The target is VapC9, a protein from Archaea.

Target sequence: MQTVVLDTNALLMPFEIKMNLDLELKGLLGDFRCVVPGPLIGELKHLDHKYAKAALQLARKYDIVQTTRSGDDAVIDVAIATNGYILTNDKKLRVAARKQQIPLIFLRSSTHLILEPAD

Starting minibinder sequence: SEARRRKMLEIADAIERQLRRSFAEMGKDPKLARELRKDAYLYLRLLEAAAGYSEEEINRRLDEFMRRLAGARTLEEGRRVLDEFLREARRLAQ

Predicted complex (target, then binder):
Amino acid sequence: MQTVVLDTNALLMPFEIKMNLDLELKGLLGDFRCVVPGPLIGELKHLDHKYAKAALQLARKYDIVQTTRSGDDAVIDVAIATNGYILTNDKKLRVAARKQQIPLIFLRSSTHLILEPAD
Amino acid sequence: SEARRRKMLEIADAIERQLRRSFAEMGKDPKLARELRKDAYLYLRLLEAAAGYSEEEINRRLDEFMRRLAGARTLEEGRRVLDEFLREARRLAQ
Repeated sequence: MQTVVLDTNALLMPFEIKMNLDLELKGLLGDFRCVVPGPLIGELKHLDHKYAKAALQLARKYDIVQTTRSGDDAVIDVAIATNGYILTNDKKLRVAARKQQIPLIFLRSSTHLILEPAD
Repeated sequence: SEARRRKMLEIADAIERQLRRSFAEMGKDPKLARELRKDAYLYLRLLEAAAGYSEEEINRRLDEFMRRLAGARTLEEGRRVLDEFLREARRLAQ
């Protein structure tokens, strides 16, 4: 069972590009679960974005993992705690994840998800 | 450790699915051969670097795979080349 940690932009992505996130991840990973860092729920509630409500509803479908830090730090901390991947299209978070030896999932060519292992 | 090895094999399974997708997409668009090569490199890097193989050895096997794939005359031959590549990489990583 592989764990995928979602950041805020990852939760918006399925609505921005008309993607079935679960179907894409199933094809990539087989058995998986998605988790959302708890602090991101508050971020979504206050986000001024066309798809914020849809992203919040999606996030509540998944497991919420509580953590003490916020933003990118929360995502990193949850990925370490769950031994999971980070799904993000944010270049800064991808750099941070690589430095922590965390495997990544991100959008290739704006069309589909790919996996980059740690190392 | 056993947990680390198990995680590595799970990741290898995921990259394998990604590689099969890239193989199929390359048949539609030859420009995607570069993406296939990248995915094949990730697979070898994951398995063979952990087993102690050098970057040079990894690149030689990657080049041989791409050469054999380019020489395949049918989709079935290409699929067989890919299957052999995947199997060999796992065997070498044991």

All structures and binding outcomes described here are computed predictions, not measurements.

What happens when binder Glu35, in helix 2, is changed to Asp? Computed binding goes up, and this mutant becomes the current lead. Both side chains rest against target Arg108 and form a salt bridge with it. Asp is one methylene shorter, so it may hold the same charge in a better position.

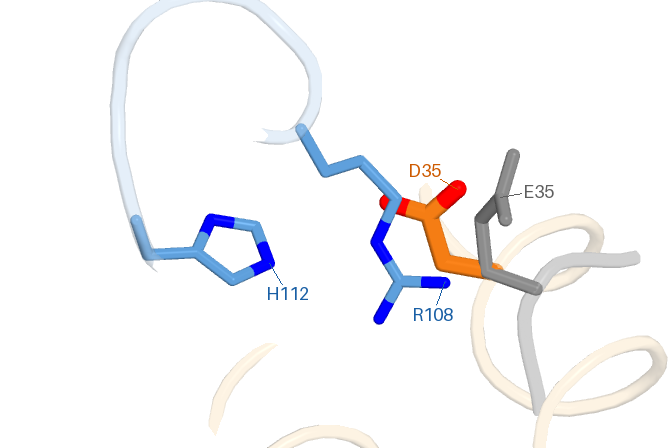
Glu35 to Asp beside target Arg108 and His112, with the old side chain gray, the new one orange and target residues blue. Dashes in these pictures mark polar contacts in a single prediction; the description keeps to bonds found in a majority of the models.

How does the current lead respond to changing Asp39 to Pro, a turn further along helix 2? Computed binding goes down sharply. Asp39 makes a second salt bridge to target Arg108, and the mutant has no reliable predicted pose. Proline removes the charge and tends to distort helices, and either effect could be responsible.

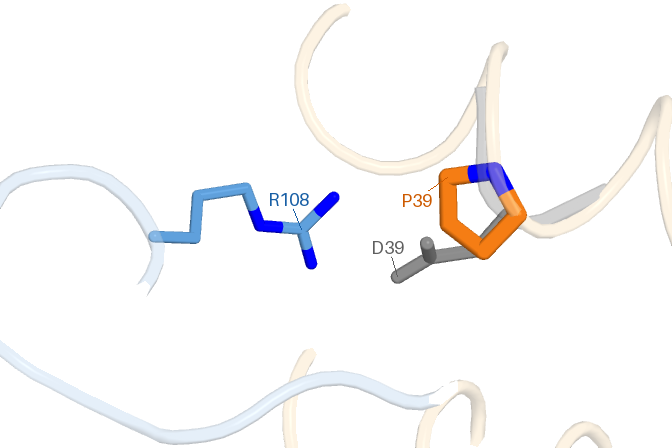
Asp39 to Pro, overlaid on the earlier pose, with target Arg108.

What does Arg17 to Ser do in the binder's first helix? It sends computed binding far down. Arg17 donates a hydrogen bond to the backbone of target Leu29. Serine is probably too short to reach it, though the mutant's placement is too uncertain to show this.

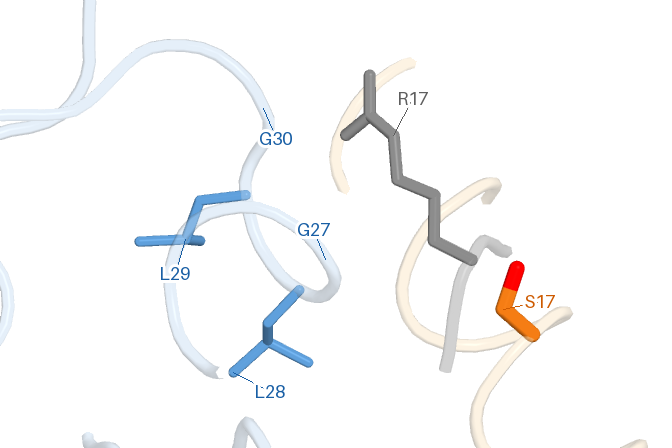
Arg17 to Ser near target Gly27, Leu28, Leu29 and Gly30.

Next door on the binder, what follows from Gln18 to His? Computed binding goes down steeply, leaving no dependable model of the complex. Gln18 lies against target Ile114 and Leu115 and hydrogen bonds to the latter's backbone. Histidine can also form hydrogen bonds, but its rigid ring probably cannot match the reach and angle of the amide.

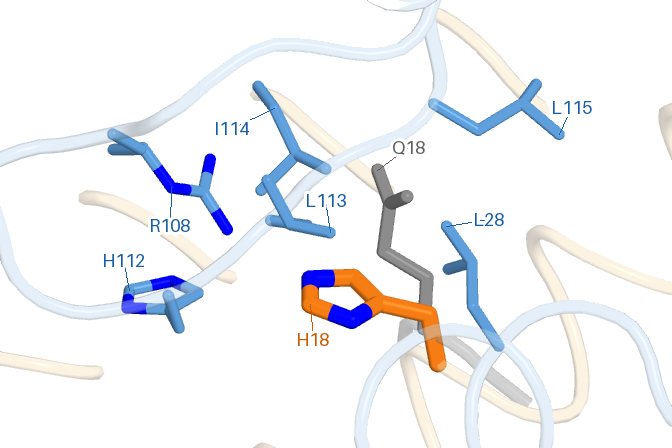
Gln18 to His, overlaid on the earlier pose, near target Leu28, Ile114 and Leu115.

What if binder Arg17 is changed to Glu? Computed binding goes down a long way, and no trustworthy pose emerges. Backbone carbonyls, such as that of target Leu29, need a hydrogen bond donor. Arginine supplies one and a carboxylate does not, which likely contributes to the loss.

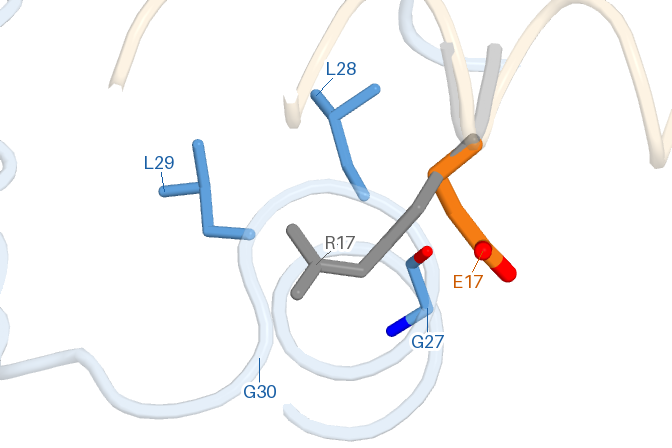
Arg17 to Glu, overlaid on the earlier pose, beside target Gly27 through Gly30.

How does Leu42 to Lys fare in the binder's second helix? Computed binding goes down, so leucine stays. Lysine still leans on target Pro117, as leucine does, but a hydrogen bond from binder Ser22 to target Arg108 disappears. A charged side chain may sit less comfortably against the proline ring and shift the binder a little.

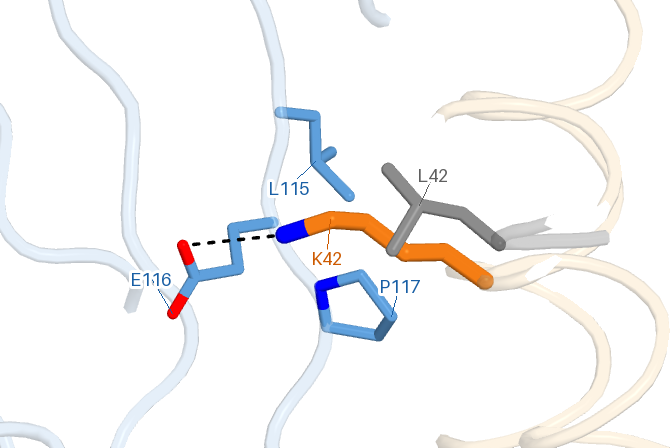
Leu42 to Lys with target Leu115, Glu116 and Pro117.

Further along that helix, what is the effect of Ala49 to Gln? Computed binding goes up, and the substitution joins Asp35 in the current lead. Alanine has no consistent contact with the target, whereas glutamine just grazes target Asp119. A longer polar side chain may suit this spot, but so faint a contact explains little.

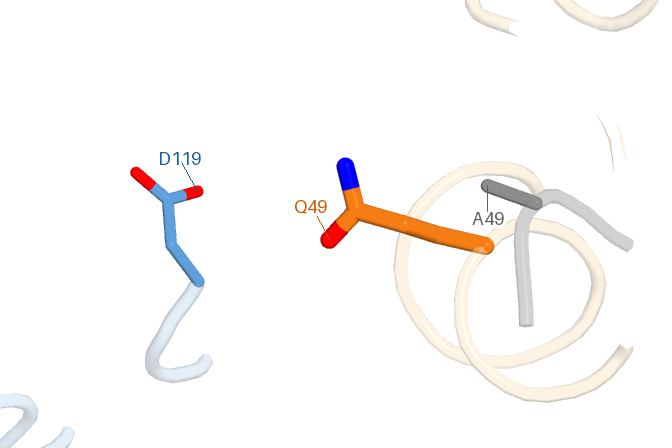
Ala49 to Gln near target Asp119.

What comes of changing binder Ala14 to Trp, in helix 1? Computed binding goes far down, and the binder can no longer be placed with confidence. Ala14 lightly brushes target Leu28, Leu29 and Leu115. These neighbors are hydrophobic, but the space between them probably has no room for an indole ring.

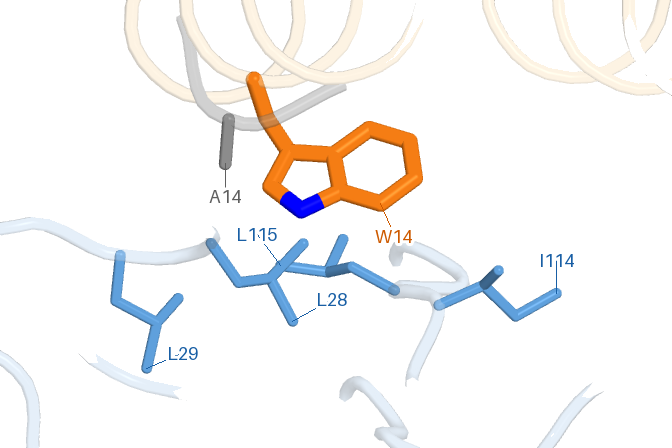
Ala14 to Trp, overlaid on the earlier pose, among target Leu28, Leu29, Ile114 and Leu115.

With Gln49 now in the binder, how does Arg17 to Glu turn out? Again computed binding goes down sharply, with no reliable pose. In the current lead, Arg17 hydrogen bonds to the backbone of target Gly27 and Leu28. Its exact partners vary between models, but this stretch seems to call for a donor throughout.

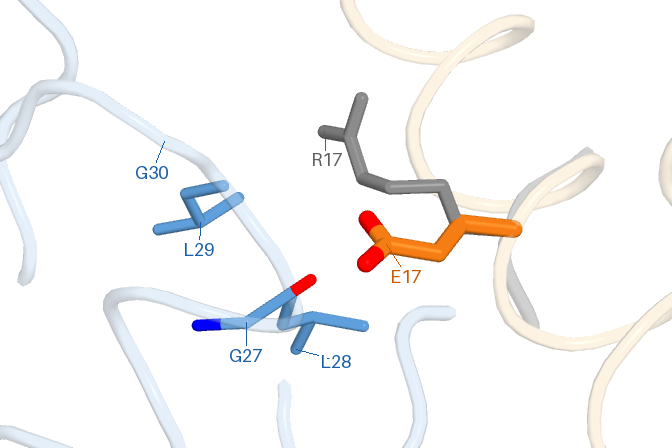
Arg17 to Glu in the Gln49 binder, overlaid on the earlier pose, near target Gly27 through Gly30.

What happens when Lys7, early in the binder's first helix, is changed to Ala? The mutant's computed binding goes down heavily, and its position on the target becomes uncertain. Lys7 hydrogen bonds to the backbone of target Asn83. A methyl group cannot do that, so this edge of the interface may lose a tether.

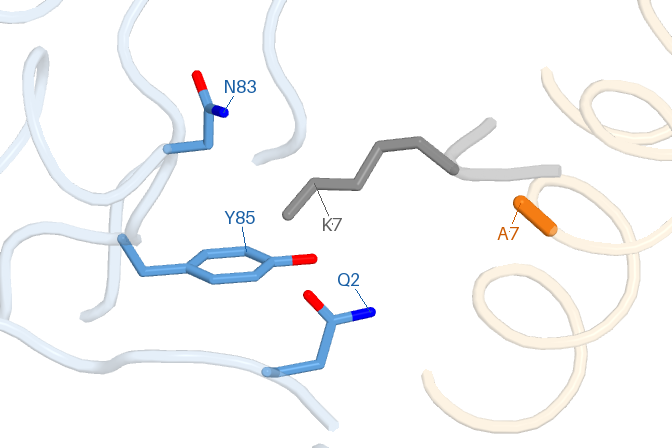
Lys7 to Ala with target Gln2, Asn83 and Tyr85.

Where does binder Gln18 to Thr take computed binding? It goes far down, and the prediction settles on no clear pose. Threonine is polar but short and branched. It probably cannot span the distance to the backbone of target Leu115 or cover target Ile114 as glutamine does.

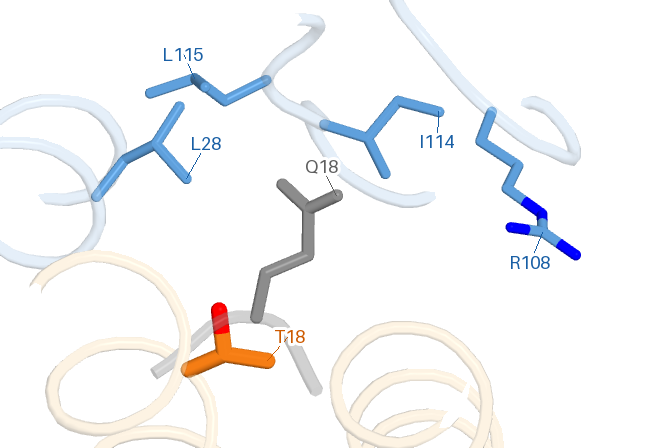
Gln18 to Thr with target Leu28, Arg108, Ile114 and Leu115.

What does changing binder Gln49 to Arg do? Computed binding goes up, and the current lead now carries Asp35 and Arg49. The glancing contact with target Asp119 becomes a salt bridge, the likely source of the gain. That apparently outweighs two costs: binder Lys38 comes close to the like charge of target Arg98, and binder Lys7 loses its hydrogen bond to target Asn83.

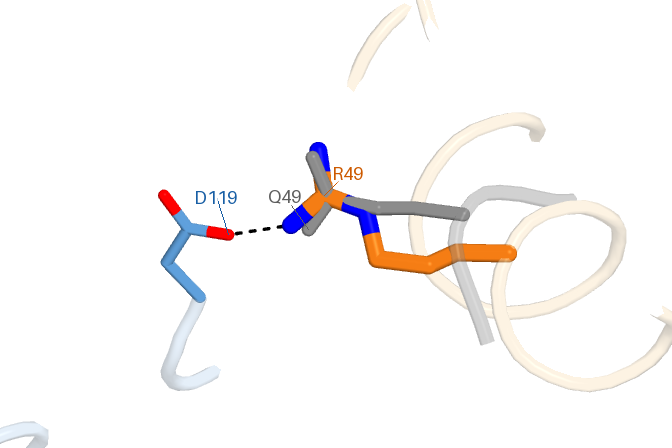
Gln49 to Arg beside target Asp119.

How does the binder respond to Gln18 to Glu? Computed binding goes down steeply, with no credible pose. Glutamate has nearly the same shape as glutamine, but trades the amide NH2 for a charged oxygen. This suggests that the backbone of target Leu115 needs a donor, or that a charge is unwelcome against the target's hydrophobic Ile114 and Leu115.

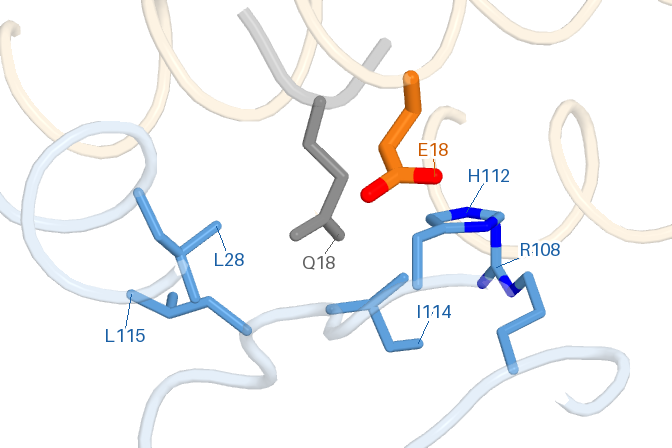
Gln18 to Glu, overlaid on the earlier pose, near target Leu28, Ile114 and Leu115.

What if binder Asp35 is changed back to Glu? Computed binding goes down by a wide margin, so Asp35 is kept. Glutamate preserves the salt bridge with target Arg108 but no longer nestles against that residue, and binder Ile15 loses its contact with target Leu115. The extra methylene may nudge the binder out of its close fit.

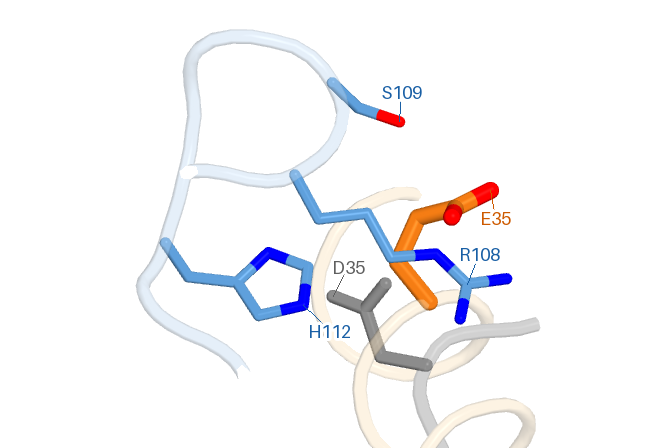
Asp35 to Glu, with the old binder overlaid on the new pose, near target Arg108, Ser109 and His112.

In the current lead, with Arg49 present, what is the result of Lys7 to Ala? Once more computed binding goes far down and the pose is unresolved. Here Lys7 only skims target Gln2 and Asn83, so its contacts do not explain the size of the loss. Its charge or an intermittent hydrogen bond may matter.

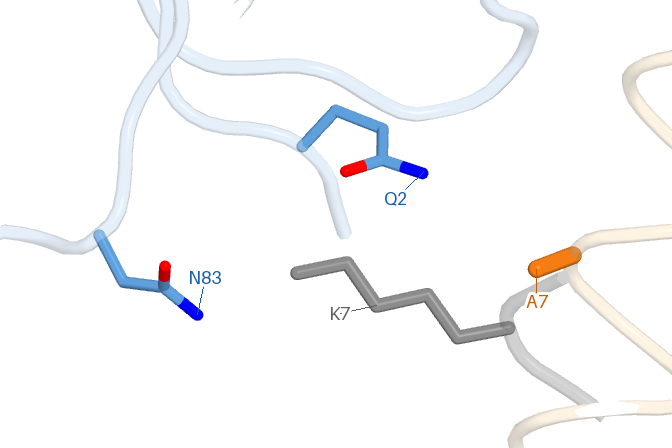
Lys7 to Ala, overlaid on the earlier pose, with target Gln2 and Asn83.

How does binder Asp39 to Ser compare with the current lead? Computed binding goes down sharply, and no convincing complex is predicted. Serine cannot replace the salt bridge to target Arg108. Because it disturbs a helix much less than proline does, the missing charge looks like the shared cause.

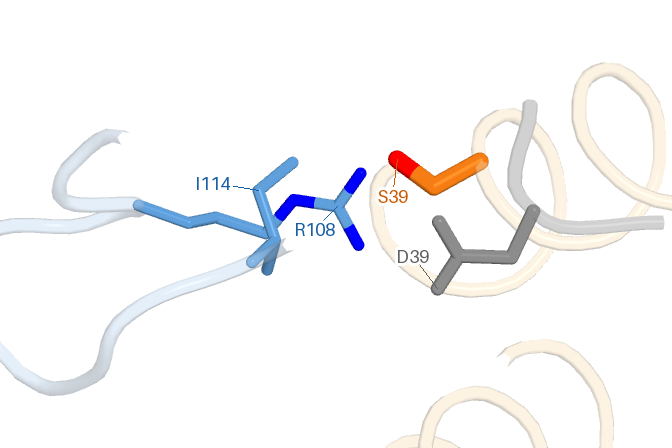
Asp39 to Ser, overlaid on the earlier pose, with target Arg108 and Ile114.

What follows from Ile15 to Met in the binder's first helix? Computed binding goes up, and Met15 is carried forward. Like isoleucine, it sits against target Leu115 and Pro117, but its flexible, unbranched chain may let the helix settle better. Binder Lys7 regains its hydrogen bond to target Asn83, while binder Glu10 and Ile11 now meet target Gln2 and Tyr85, respectively. Binder Lys38 is no longer close to target Arg98, although binder Arg17 gives up its bond to target Gly27.

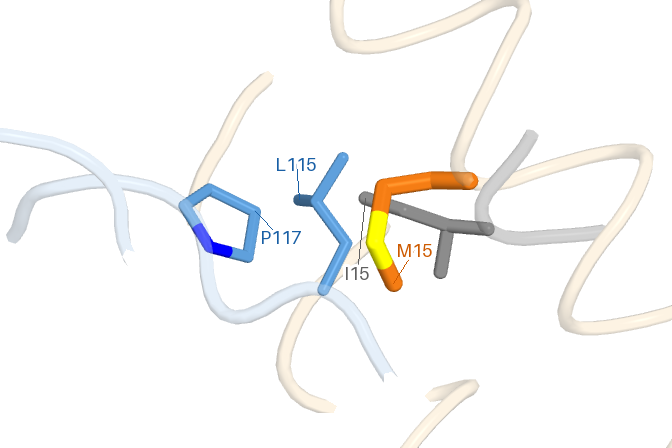
Ile15 to Met with target Leu115 and Pro117.

What does Asp39 to Leu do to this binder? Computed binding goes a long way down. Leucine finds a hydrophobic contact with target Ile114 but forfeits the salt bridge to target Arg108. Binder Ser22 also loses its hydrogen bond to that arginine, and binder Ile11 and Leu42 part from target Tyr85 and Glu116, respectively. Nonpolar contact seems a poor exchange for the charge pair.

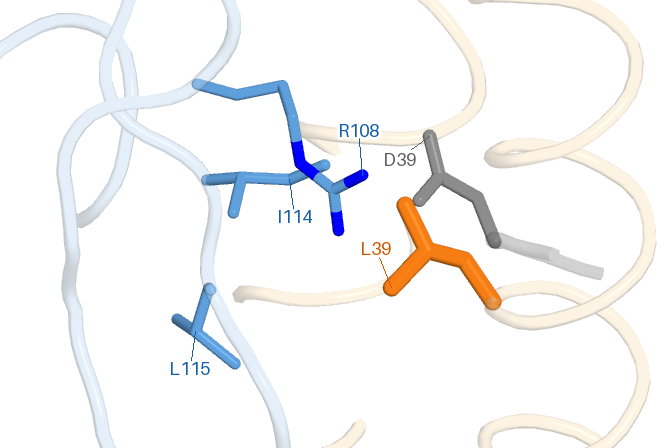
Asp39 to Leu with target Arg108, Ile114 and Leu115.

What happens when binder Leu42 is changed to Thr? Computed binding stays about level, and the current lead keeps leucine. Leu42 touches target Glu116 and Pro117, while threonine touches only the proline. Binder Arg17 loses its hydrogen bond to target Leu28, and binder Arg45 loses its bond to target Pro117 and its packing against target Asp119. The contacts do not explain why these losses cost so little.

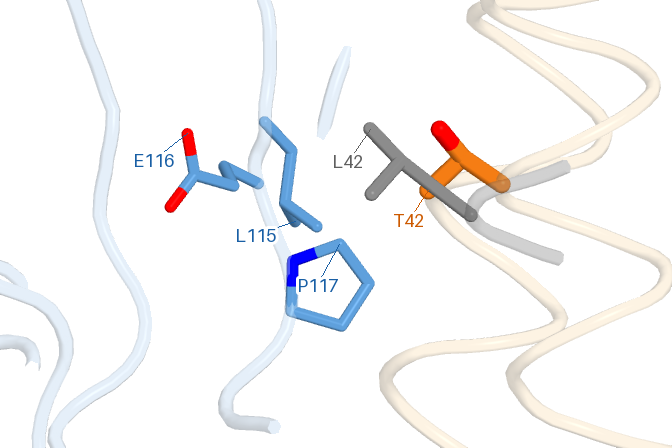
Leu42 to Thr with target Leu115, Glu116 and Pro117.

The best design overall combines Ile15 to Met, Glu35 to Asp and Ala49 to Arg. Its computed binding is far above that of the starting binder, and its interface is predicted with confidence.

Final sequence: SEARRRKMLEIADAMERQLRRSFAEMGKDPKLARDLRKDAYLYLRLLERAAGYSEEEINRRLDEFMRRLAGARTLEEGRRVLDEFLREARRLAQ

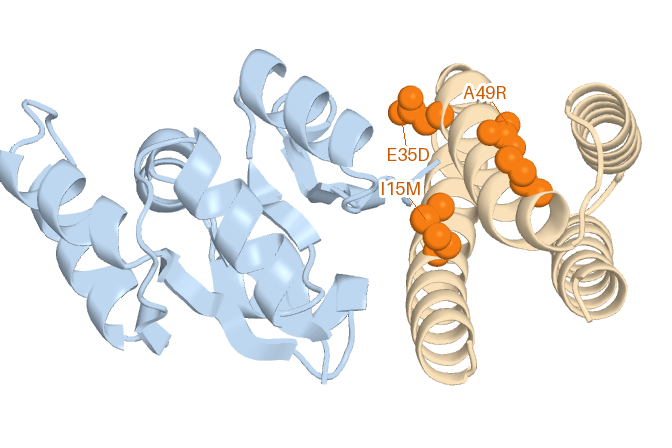
The whole final complex, with the target pale blue, the binder pale orange and the side chains that differ from the start as orange spheres.

Against VapC9, the predictions favor a binder whose second helix complements the target's charges: Asp35 and Asp39 for target Arg108, and Arg49, alongside the untested Arg45, for target Asp119. On the binder's first helix they favor long hydrogen bond donors that reach the target's backbone, with Lys7 at target Asn83, Arg17 at target Leu28 and Leu29, and Gln18 at target Leu115. The hydrophobic surface at target Leu115 and Pro117 is best served by a flexible Met at binder position 15 and an uncharged Leu or Thr at 42.

On the binder, the predictions argue against a bulky residue in place of Ala14, lysine at 42, the longer acid at 35 and removal of the acid at 39. They also disfavor trimming Lys7, shortening Arg17 or reversing its charge, and replacing Gln18, even with a polar side chain of similar size.